Mutating a minibinder against a LuxR family regulator

The target is a two component transcriptional regulator of the LuxR family, from Bacteroidota.

Target sequence, possibly a single domain: MDVFIIDDHPIVLQGLKNLLESREGIRVTGIFDQADSALAALDSHIPEVMLMDINLPDISGVTLCQQVKQAHPEIRVVALSIHNERSVIMSMLQSGASGYVLKNAIGDDIVAALQAAMEGQIYLCAETQKALNEAPGTEPKEIPRLTRREKEILELIGQGYTTQQIAAELFISTHTVESHRKNLKEKFGVPNTATVVRMAAELGLMR

Starting minibinder: SREELYREQDEFFRQYFIYAYRLDRMKKRGASKEDLLKVLDEFYDFMNKEYAGAKQLEIVKKNINAYRKELDDYFNQ

Co-folded model of the target and the binder:
Amino acid sequence: MDVFIIDDHPIVLQGLKNLLESREGIRVTGIFDQADSALAALDSHIPEVMLMDINLPDISGVTLCQQVKQAHPEIRVVALSIHNERSVIMSMLQSGASGYVLKNAIGDDIVAALQAAMEGQIYLCAETQKALNEAPGTEPKEIPRLTRREKEILELIGQGYTTQQIAAELFISTHTVESHRKNLKEKFGVPNTATVVRMAAELGLMR
Amino acid sequence: SREELYREQDEFFRQYFIYAYRLDRMKKRGASKEDLLKVLDEFYDFMNKEYAGAKQLEIVKKNINAYRKELDDYFNQ
Repeated sequence: MDVFIIDDHPIVLQGLKNLLESREGIRVTGIFDQADSALAALDSHIPEVMLMDINLPDISGVTLCQQVKQAHPEIRVVALSIHNERSVIMSMLQSGASGYVLKNAIGDDIVAALQAAMEGQIYLCAETQKALNEAPGTEPKEIPRLTRREKEILELIGQGYTTQQIAAELFISTHTVESHRKNLKEKFGVPNTATVVRMAAELGLMR
Repeated sequence: SREELYREQDEFFRQYFIYAYRLDRMKKRGASKEDLLKVLDEFYDFMNKEYAGAKQLEIVKKNINAYRKELDDYFNQ
């Protein structure tokens, strides 16, 4: 099987290439650190499987998966993530991914996921399957909808701004910033804004 | 056997990715170049001790050298 690997962490990307090339029947025909270069390479070569990190520097892996499946529905996509949140997993599956592999469960899972994808099966490891089963009814049906102000605040949080700096930048009170932080946590269903930022980035809701 | 070879490779790469993702988390959290280089040295020392004489050690050395160059570019911007 011909495989593209997309991951913006060089030592991870090279390790994935070396692991997959150690297996009979797998050829790594492209490695990419950005979504744009991976998409451009599809003009010259169509892999059977794309192994992609959800968190890429130019676009989210959710968005990349949607674009790949829309243009090349026969390419099977396997997602890589450090996160095991139900909403992220569901968004990747809804975008057309054939597998979801946790980065902390490396080795056997990645090869098994690629093999399952080639057989037309969806691969989820036991930990990911458990995450899907343990949070019934807390799953949003769609990606959370953010107000314009919420997006502005989320971008500044992601850049490392404090509540006081956000208030100064947007010409609002620190109390108003805290209210928006609370609303963001509620919309994502998580206890802290660091988790909100991480999930929003993976879902393509911020740069 | 093929199964034994794959099992040994999976163990090797499991340890590889423990370090690779530790470095990734450190860089994302703003670790200094010096701290990242210390973990790279720890990575090499661990793999060299655990897998002495293994052909795969050249993979670790090559990937570490490439990552050192990437860190130089990153911190010089």

Every structure and binding outcome here is a computational prediction, not a measurement.

The first mutant carries D10->A and F17->L; predicted binding is greatly diminished. In the starting binder's first helix, D10 forms a salt bridge with target R23, and F17 rests against target V12, G15, L16 and I106. The mutant cannot be placed reliably on the target. Losing the charge, the ring or both could be responsible, and the starting design remains the incumbent, the best so far.

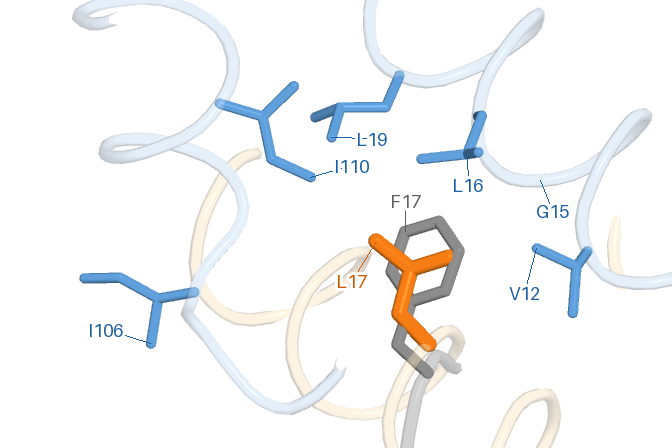
Binder F17->L, with the old side chain gray, the new one orange, and target residues including V12, G15, L16 and I106 blue. Throughout, dashed lines are the polar contacts of just the one model drawn; only those that persist from model to model count as bonds in the text.

The binder is changed by F17->I and D24->T. What follows for predicted binding is severe impairment. Isoleucine offers the target's nonpolar patch less surface than phenylalanine, and threonine may not reproduce the hydrogen bond from binder D24 to target H9. No dependable complex emerges to check either idea, and both mutations are dropped.

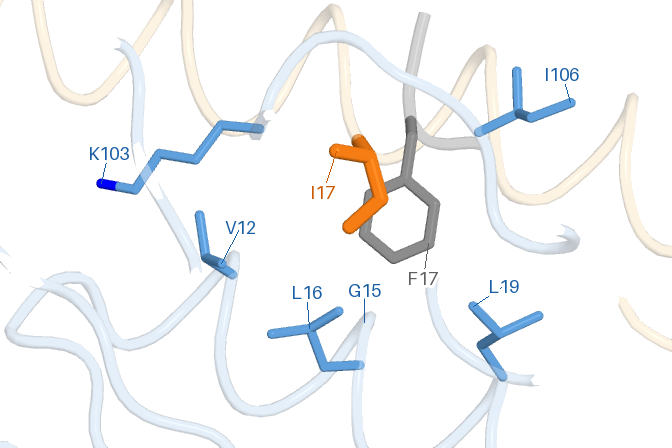
Binder F17->I among target V12, G15, L16 and I106.

Modelled binding after Y16->N and D24->N is far worse than that of the incumbent. Binder Y16, also in the first helix, lies over target I11 and G15 and hydrogen bonds to the I11 backbone. The target's glycine leaves room for a large ring, a space asparagine probably cannot fill. Binder position 24 also loses its charge, so the cause is unsettled, as is the rejected mutant's placement.

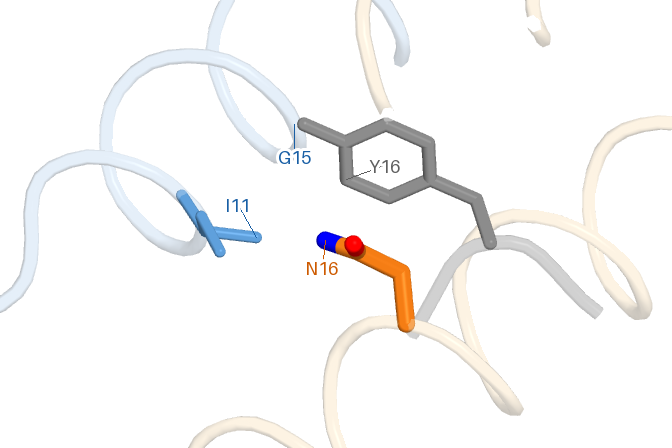
Binder Y16->N beside target I11 and G15.

With Y16->F and F43->M, predicted binding is diminished. Binder F16 still covers target I11 and G15 but lacks the hydroxyl for the backbone hydrogen bond. In the binder's second helix, M43 meets target I11 more fully than F43 did. Elsewhere, binder K28 gains a hydrogen bond to target H9, while binder N63 loses one to target N18. The losses seem to outweigh the gains, and the incumbent stays.

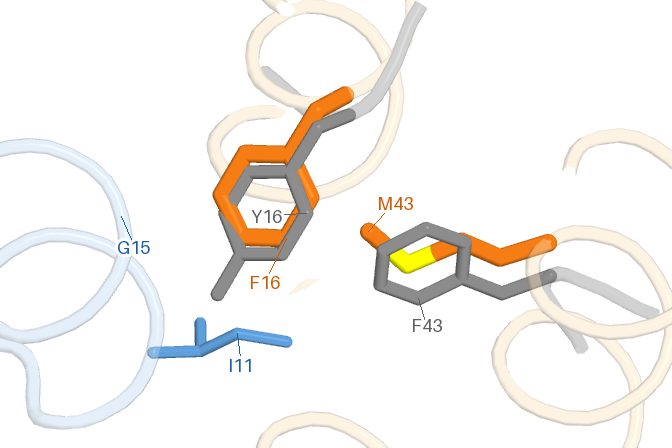
Binder Y16->F and F43->M with target I11 and G15.

The binder takes Y16->I and D24->R, and severe impairment of binding is predicted. Isoleucine removes both the ring and the hydroxyl used against target I11, while arginine puts a long, positive side chain where a short acid met target H9. With no trustworthy binding geometry, these effects cannot be separated. Neither mutation is kept.

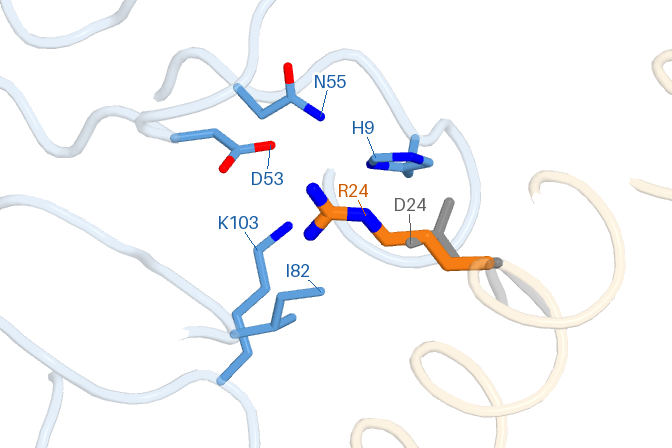
Binder D24->R, laid onto the earlier design's pose, near target H9, D53 and K103.

After Y21->E and Y67->I, computed binding falls far below the incumbent's. Binder Y21 ordinarily leans on target V12, K103 and I106, and binder Y67, in the third helix, on target I11. Glutamate might complement the lysine but seems poorly suited to the nonpolar neighbors. The new contacts are uncertain, and the pair is discarded.

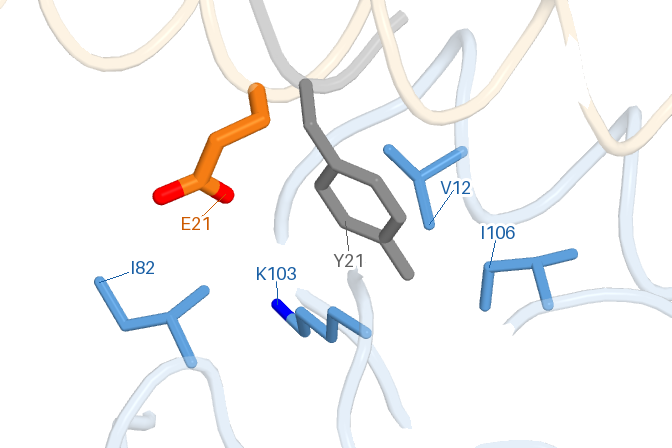
Binder Y21->E, laid onto the earlier design's pose, near target V12, K103 and I106.

In the mutant with Q9->F and Y21->H, predicted binding is diminished. Binder Q9, in the first helix, hydrogen bonds to target S22, whereas F9 can only rest against it. Binder H21 stays on target V12 and K103 and adds a hydrogen bond to the K103 backbone, but its smaller ring no longer reaches target I106. The new bond apparently does not make up for the losses, and neither mutation is carried forward.

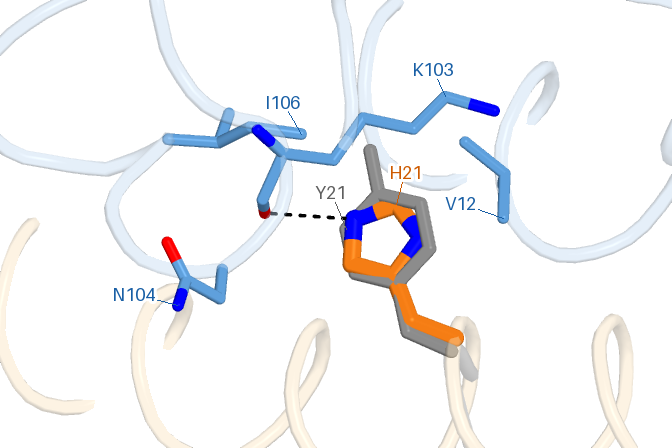
Binder Y21->H beside target V12, K103, N104 and I106.

The next mutant combines N63->Y and Y67->F; expected binding is sharply diminished. Binder N63 touches target Q14 and hydrogen bonds to target N18, a polar spot where tyrosine may be too bulky. Binder position 67 loses only a hydroxyl, but without a credible complex that change cannot be cleared. The incumbent stands.

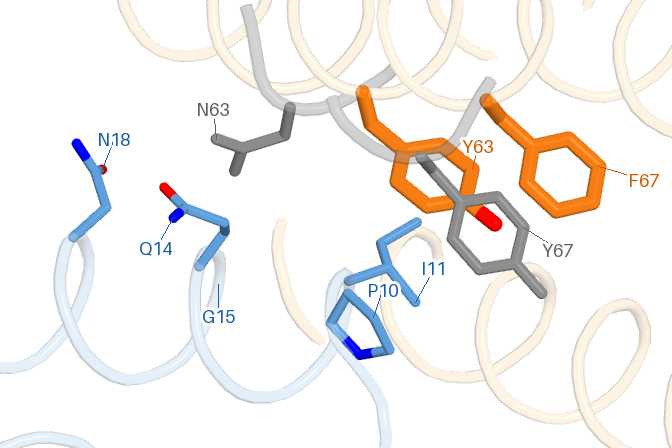
Binder N63->Y and Y67->F with target I11, Q14 and N18.

Changing the binder by F13->N and A20->G brings a large predicted impairment. Binder F13 lies against target N18 and L19, while binder A20 only grazes target I11 and V12. Asparagine gives up nonpolar surface and glycine tends to loosen a helix, so either could explain why this mutant finds no clear position. It is set aside.

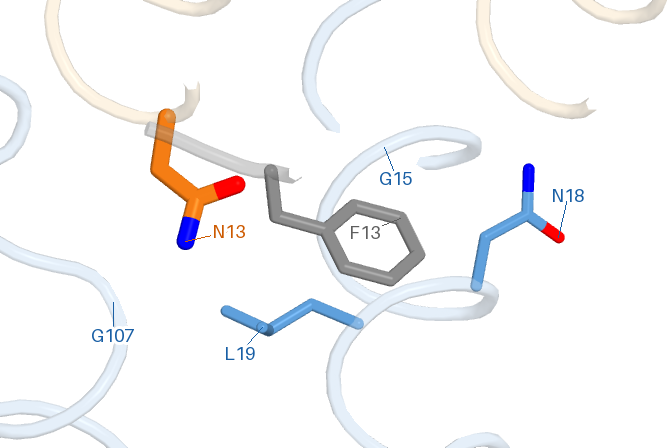
Binder F13->N near target G15, N18 and L19.

Predicted binding after F17->L and I59->R is worse than that of the incumbent, which is retained. Binder L17 keeps only target L16 from the patch that also included V12, G15 and I106. Binder R59 contacts target N18 as isoleucine did, and binder A20 settles against target I11. The reduced coverage at position 17 looks the likelier cause.

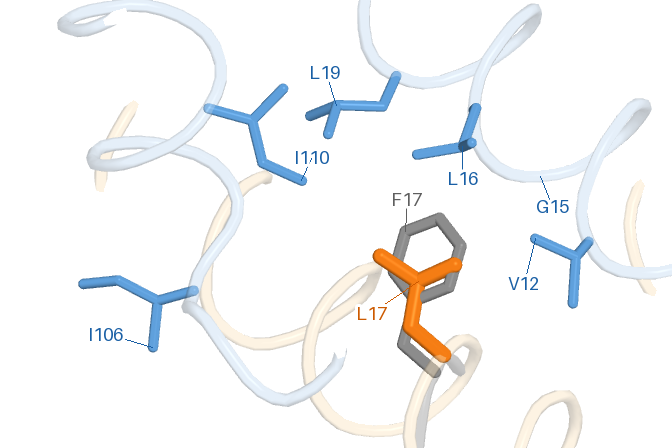
Binder F17->L facing target V12, G15, L16 and I106.

In the mutant with D10->I and N63->M, modelled binding is greatly diminished. Both mutations put nonpolar side chains where the binder had polar links: the salt bridge to target R23 and the hydrogen bond to target N18. Leaving those partners unsatisfied may be costly, though no reliable arrangement emerges to show it. Both are dropped.

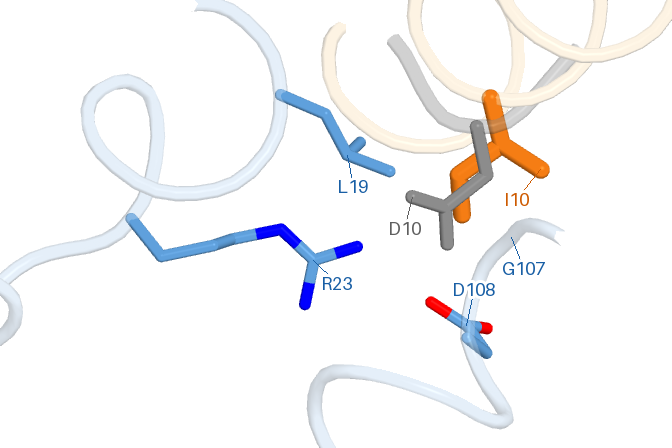
Binder D10->I near target R23, G107 and D108.

The binder is changed by D10->A and N63->D, and impaired binding is predicted. Alanine removes a negative charge near target D108, which it now just brushes, but sacrifices the salt bridge to target R23. Binder D63 keeps the contacts with target Q14 and N18. The lost bridge or the new charge at 63 could be to blame, and the incumbent holds.

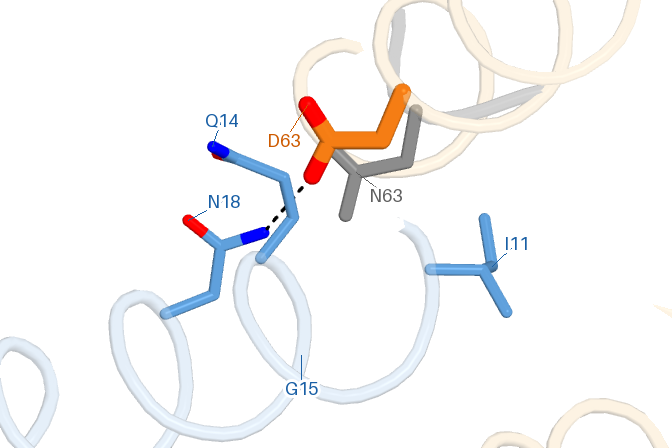
Binder N63->D beside target Q14 and N18.

Binding after D10->Y and Y16->G is expected to be far worse than the incumbent's. Tyrosine cannot supply the charge that paired with target R23, and glycine leaves no side chain to cover target I11 and G15. It may also weaken the binder's first helix. The mutant has no convincing docked position and goes no further.

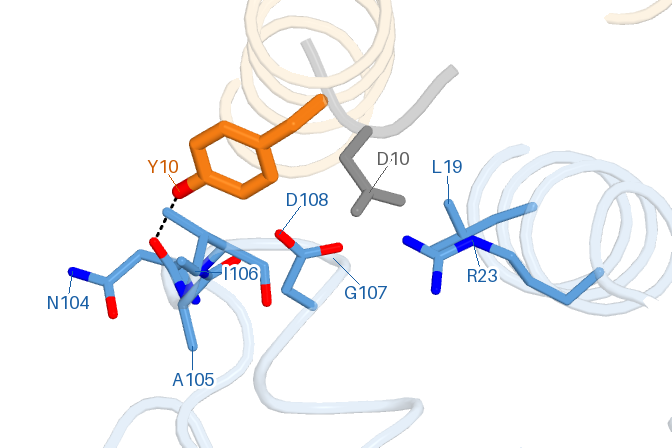
Binder D10->Y with target L19, R23 and D108.

With Q9->K and Y16->F, predicted binding is sharply diminished. Binder Q9 hydrogen bonds to target S22, so both mutations alter a hydrogen bonding group. Y16->F gave a defined complex alongside F43->M but gives none here, suggesting that lysine adds harm or that methionine had compensated. The starting design is still the incumbent.

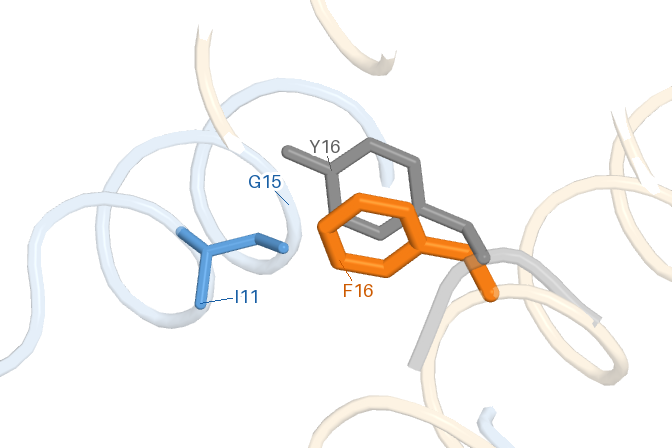
Binder Y16->F next to target I11 and G15.

The binder takes D24->E and I59->T. What follows for predicted binding is enhancement. Binder E24 still lies against target H9, though without the hydrogen bond, and the smaller binder T59 hardly reaches target N18. Binder A20 gains contact with target I11. Glutamate keeps the charge with a longer reach, which may help, but these contacts do not clearly explain the gain. Both mutations pass into the new incumbent.

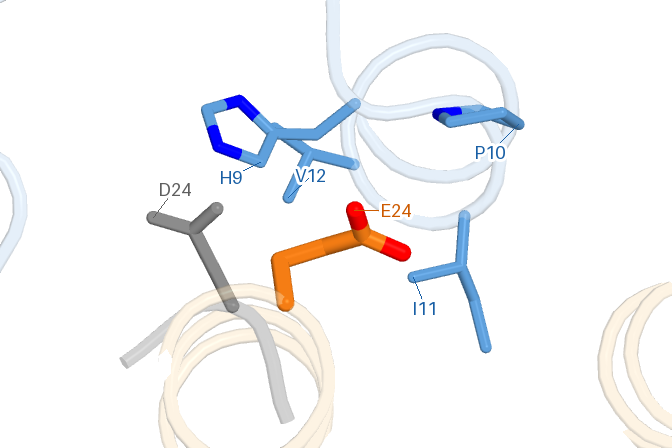
Binder D24->E near target H9, P10, I11 and V12.

Computed binding after Y6->F and N63->H is far worse than that of the new incumbent. Binder Y6 rested against target R23, whereas F6 makes no lasting contact. Binder H63 hydrogen bonds to both target Q14 and N18, so an added hydrogen bond is no guarantee of improvement. The loss at position 6 may matter more, but neither mutation is kept.

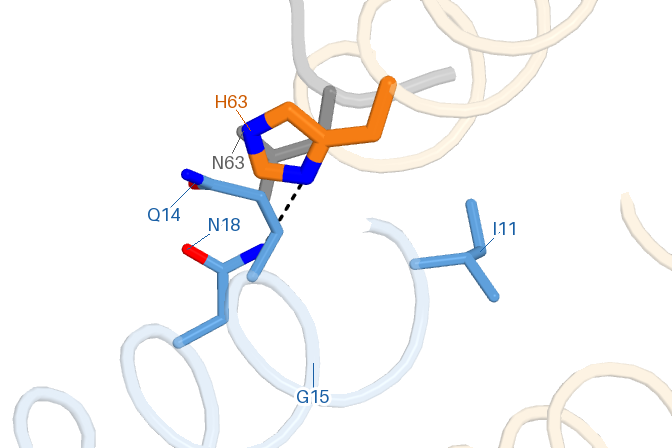
Binder N63->H beside target Q14 and N18.

The next mutant carries R2->K and R14->K; predicted binding is enhanced. These first-helix lysines keep the arginines' salt bridges, binder K2 with target E24 and binder K14 with target D108, while binder A20 loses its contact with target I11. The contacts offer no clear reason for the improvement. This mutant becomes the incumbent.

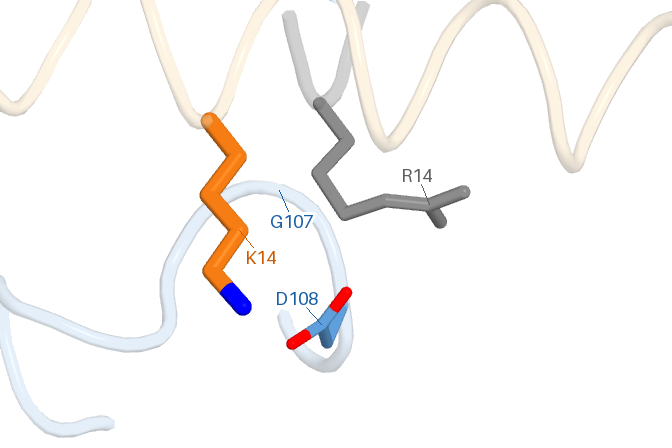
Binder R14->K with target G107 and D108.

Changing the binder by R29->K and N63->D impairs modelled binding. Binder position 29 has no persistent target contact before or after. Binder D63 keeps the hydrogen bond to target N18 and adds contact with target Q14, and binder A20 returns to target I11. However, target D108 loses its salt bridge with binder K14 and now has the like charge of binder D10 nearby. That less favorable pairing may explain the decline, and both mutations are rejected.

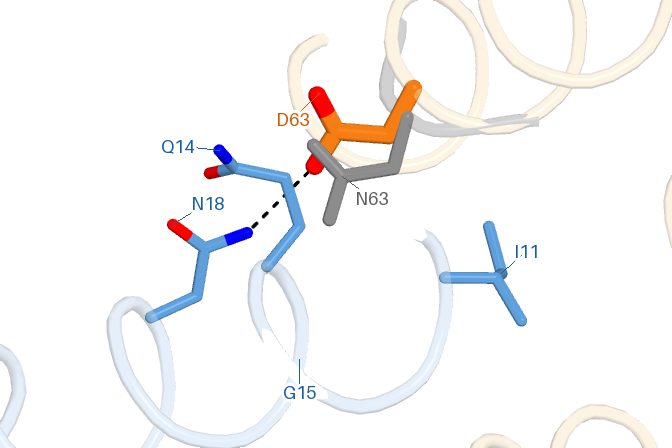
Binder N63->D near target I11, Q14 and N18.

The best design overall carries R2->K, R14->K, D24->E and I59->T. Its interface is confidently modelled, and it is predicted to bind far better than the start.

Final sequence: SKEELYREQDEFFKQYFIYAYRLERMKKRGASKEDLLKVLDEFYDFMNKEYAGAKQLETVKKNINAYRKELDDYFNQ

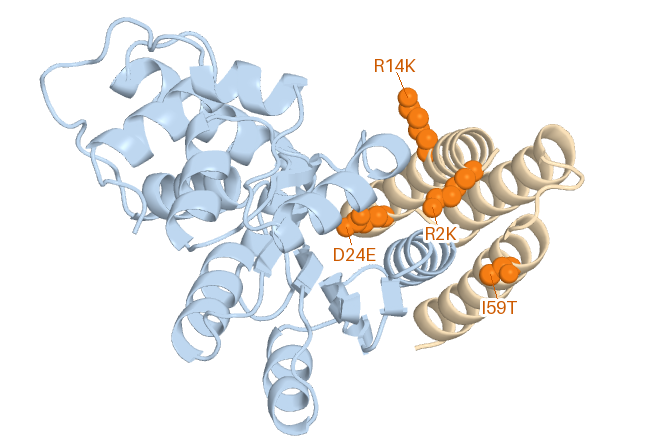
The whole final complex, with the target pale blue, the binder pale orange and side chains that differ from the start as orange spheres.

The predictions favor a binder with an aromatic face on its first helix: F13 against target N18 and L19, Y16 over target I11 and G15 with hydrogen bonds to their backbone, F17 across target V12, G15, L16 and I106, and Y21 against target V12, K103 and I106. From the other helices, binder F43 and Y67 flank target I11, and binder E70 meets target P10.

Around this core they favor matched polar partners. Binder K2, D10 and K14 pair with target E24, R23 and D108, respectively. Binder Y6 also contacts target R23, while the neutral amides of binder Q9 and N63 hydrogen bond to target S22 and N18. In the final model, binder E24 touches target H9 and forms a salt bridge with target K103, despite the nearby target acids D7, D8 and D53. A small threonine suffices at binder position 59.

The predictions argue against shrinking the aromatics, removing tyrosine hydroxyls, or replacing binder Q9, D10 or N63, although mutations always came in pairs, so blame for any single one is an inference. What they favor is an intact core with modest changes around it that preserve charge.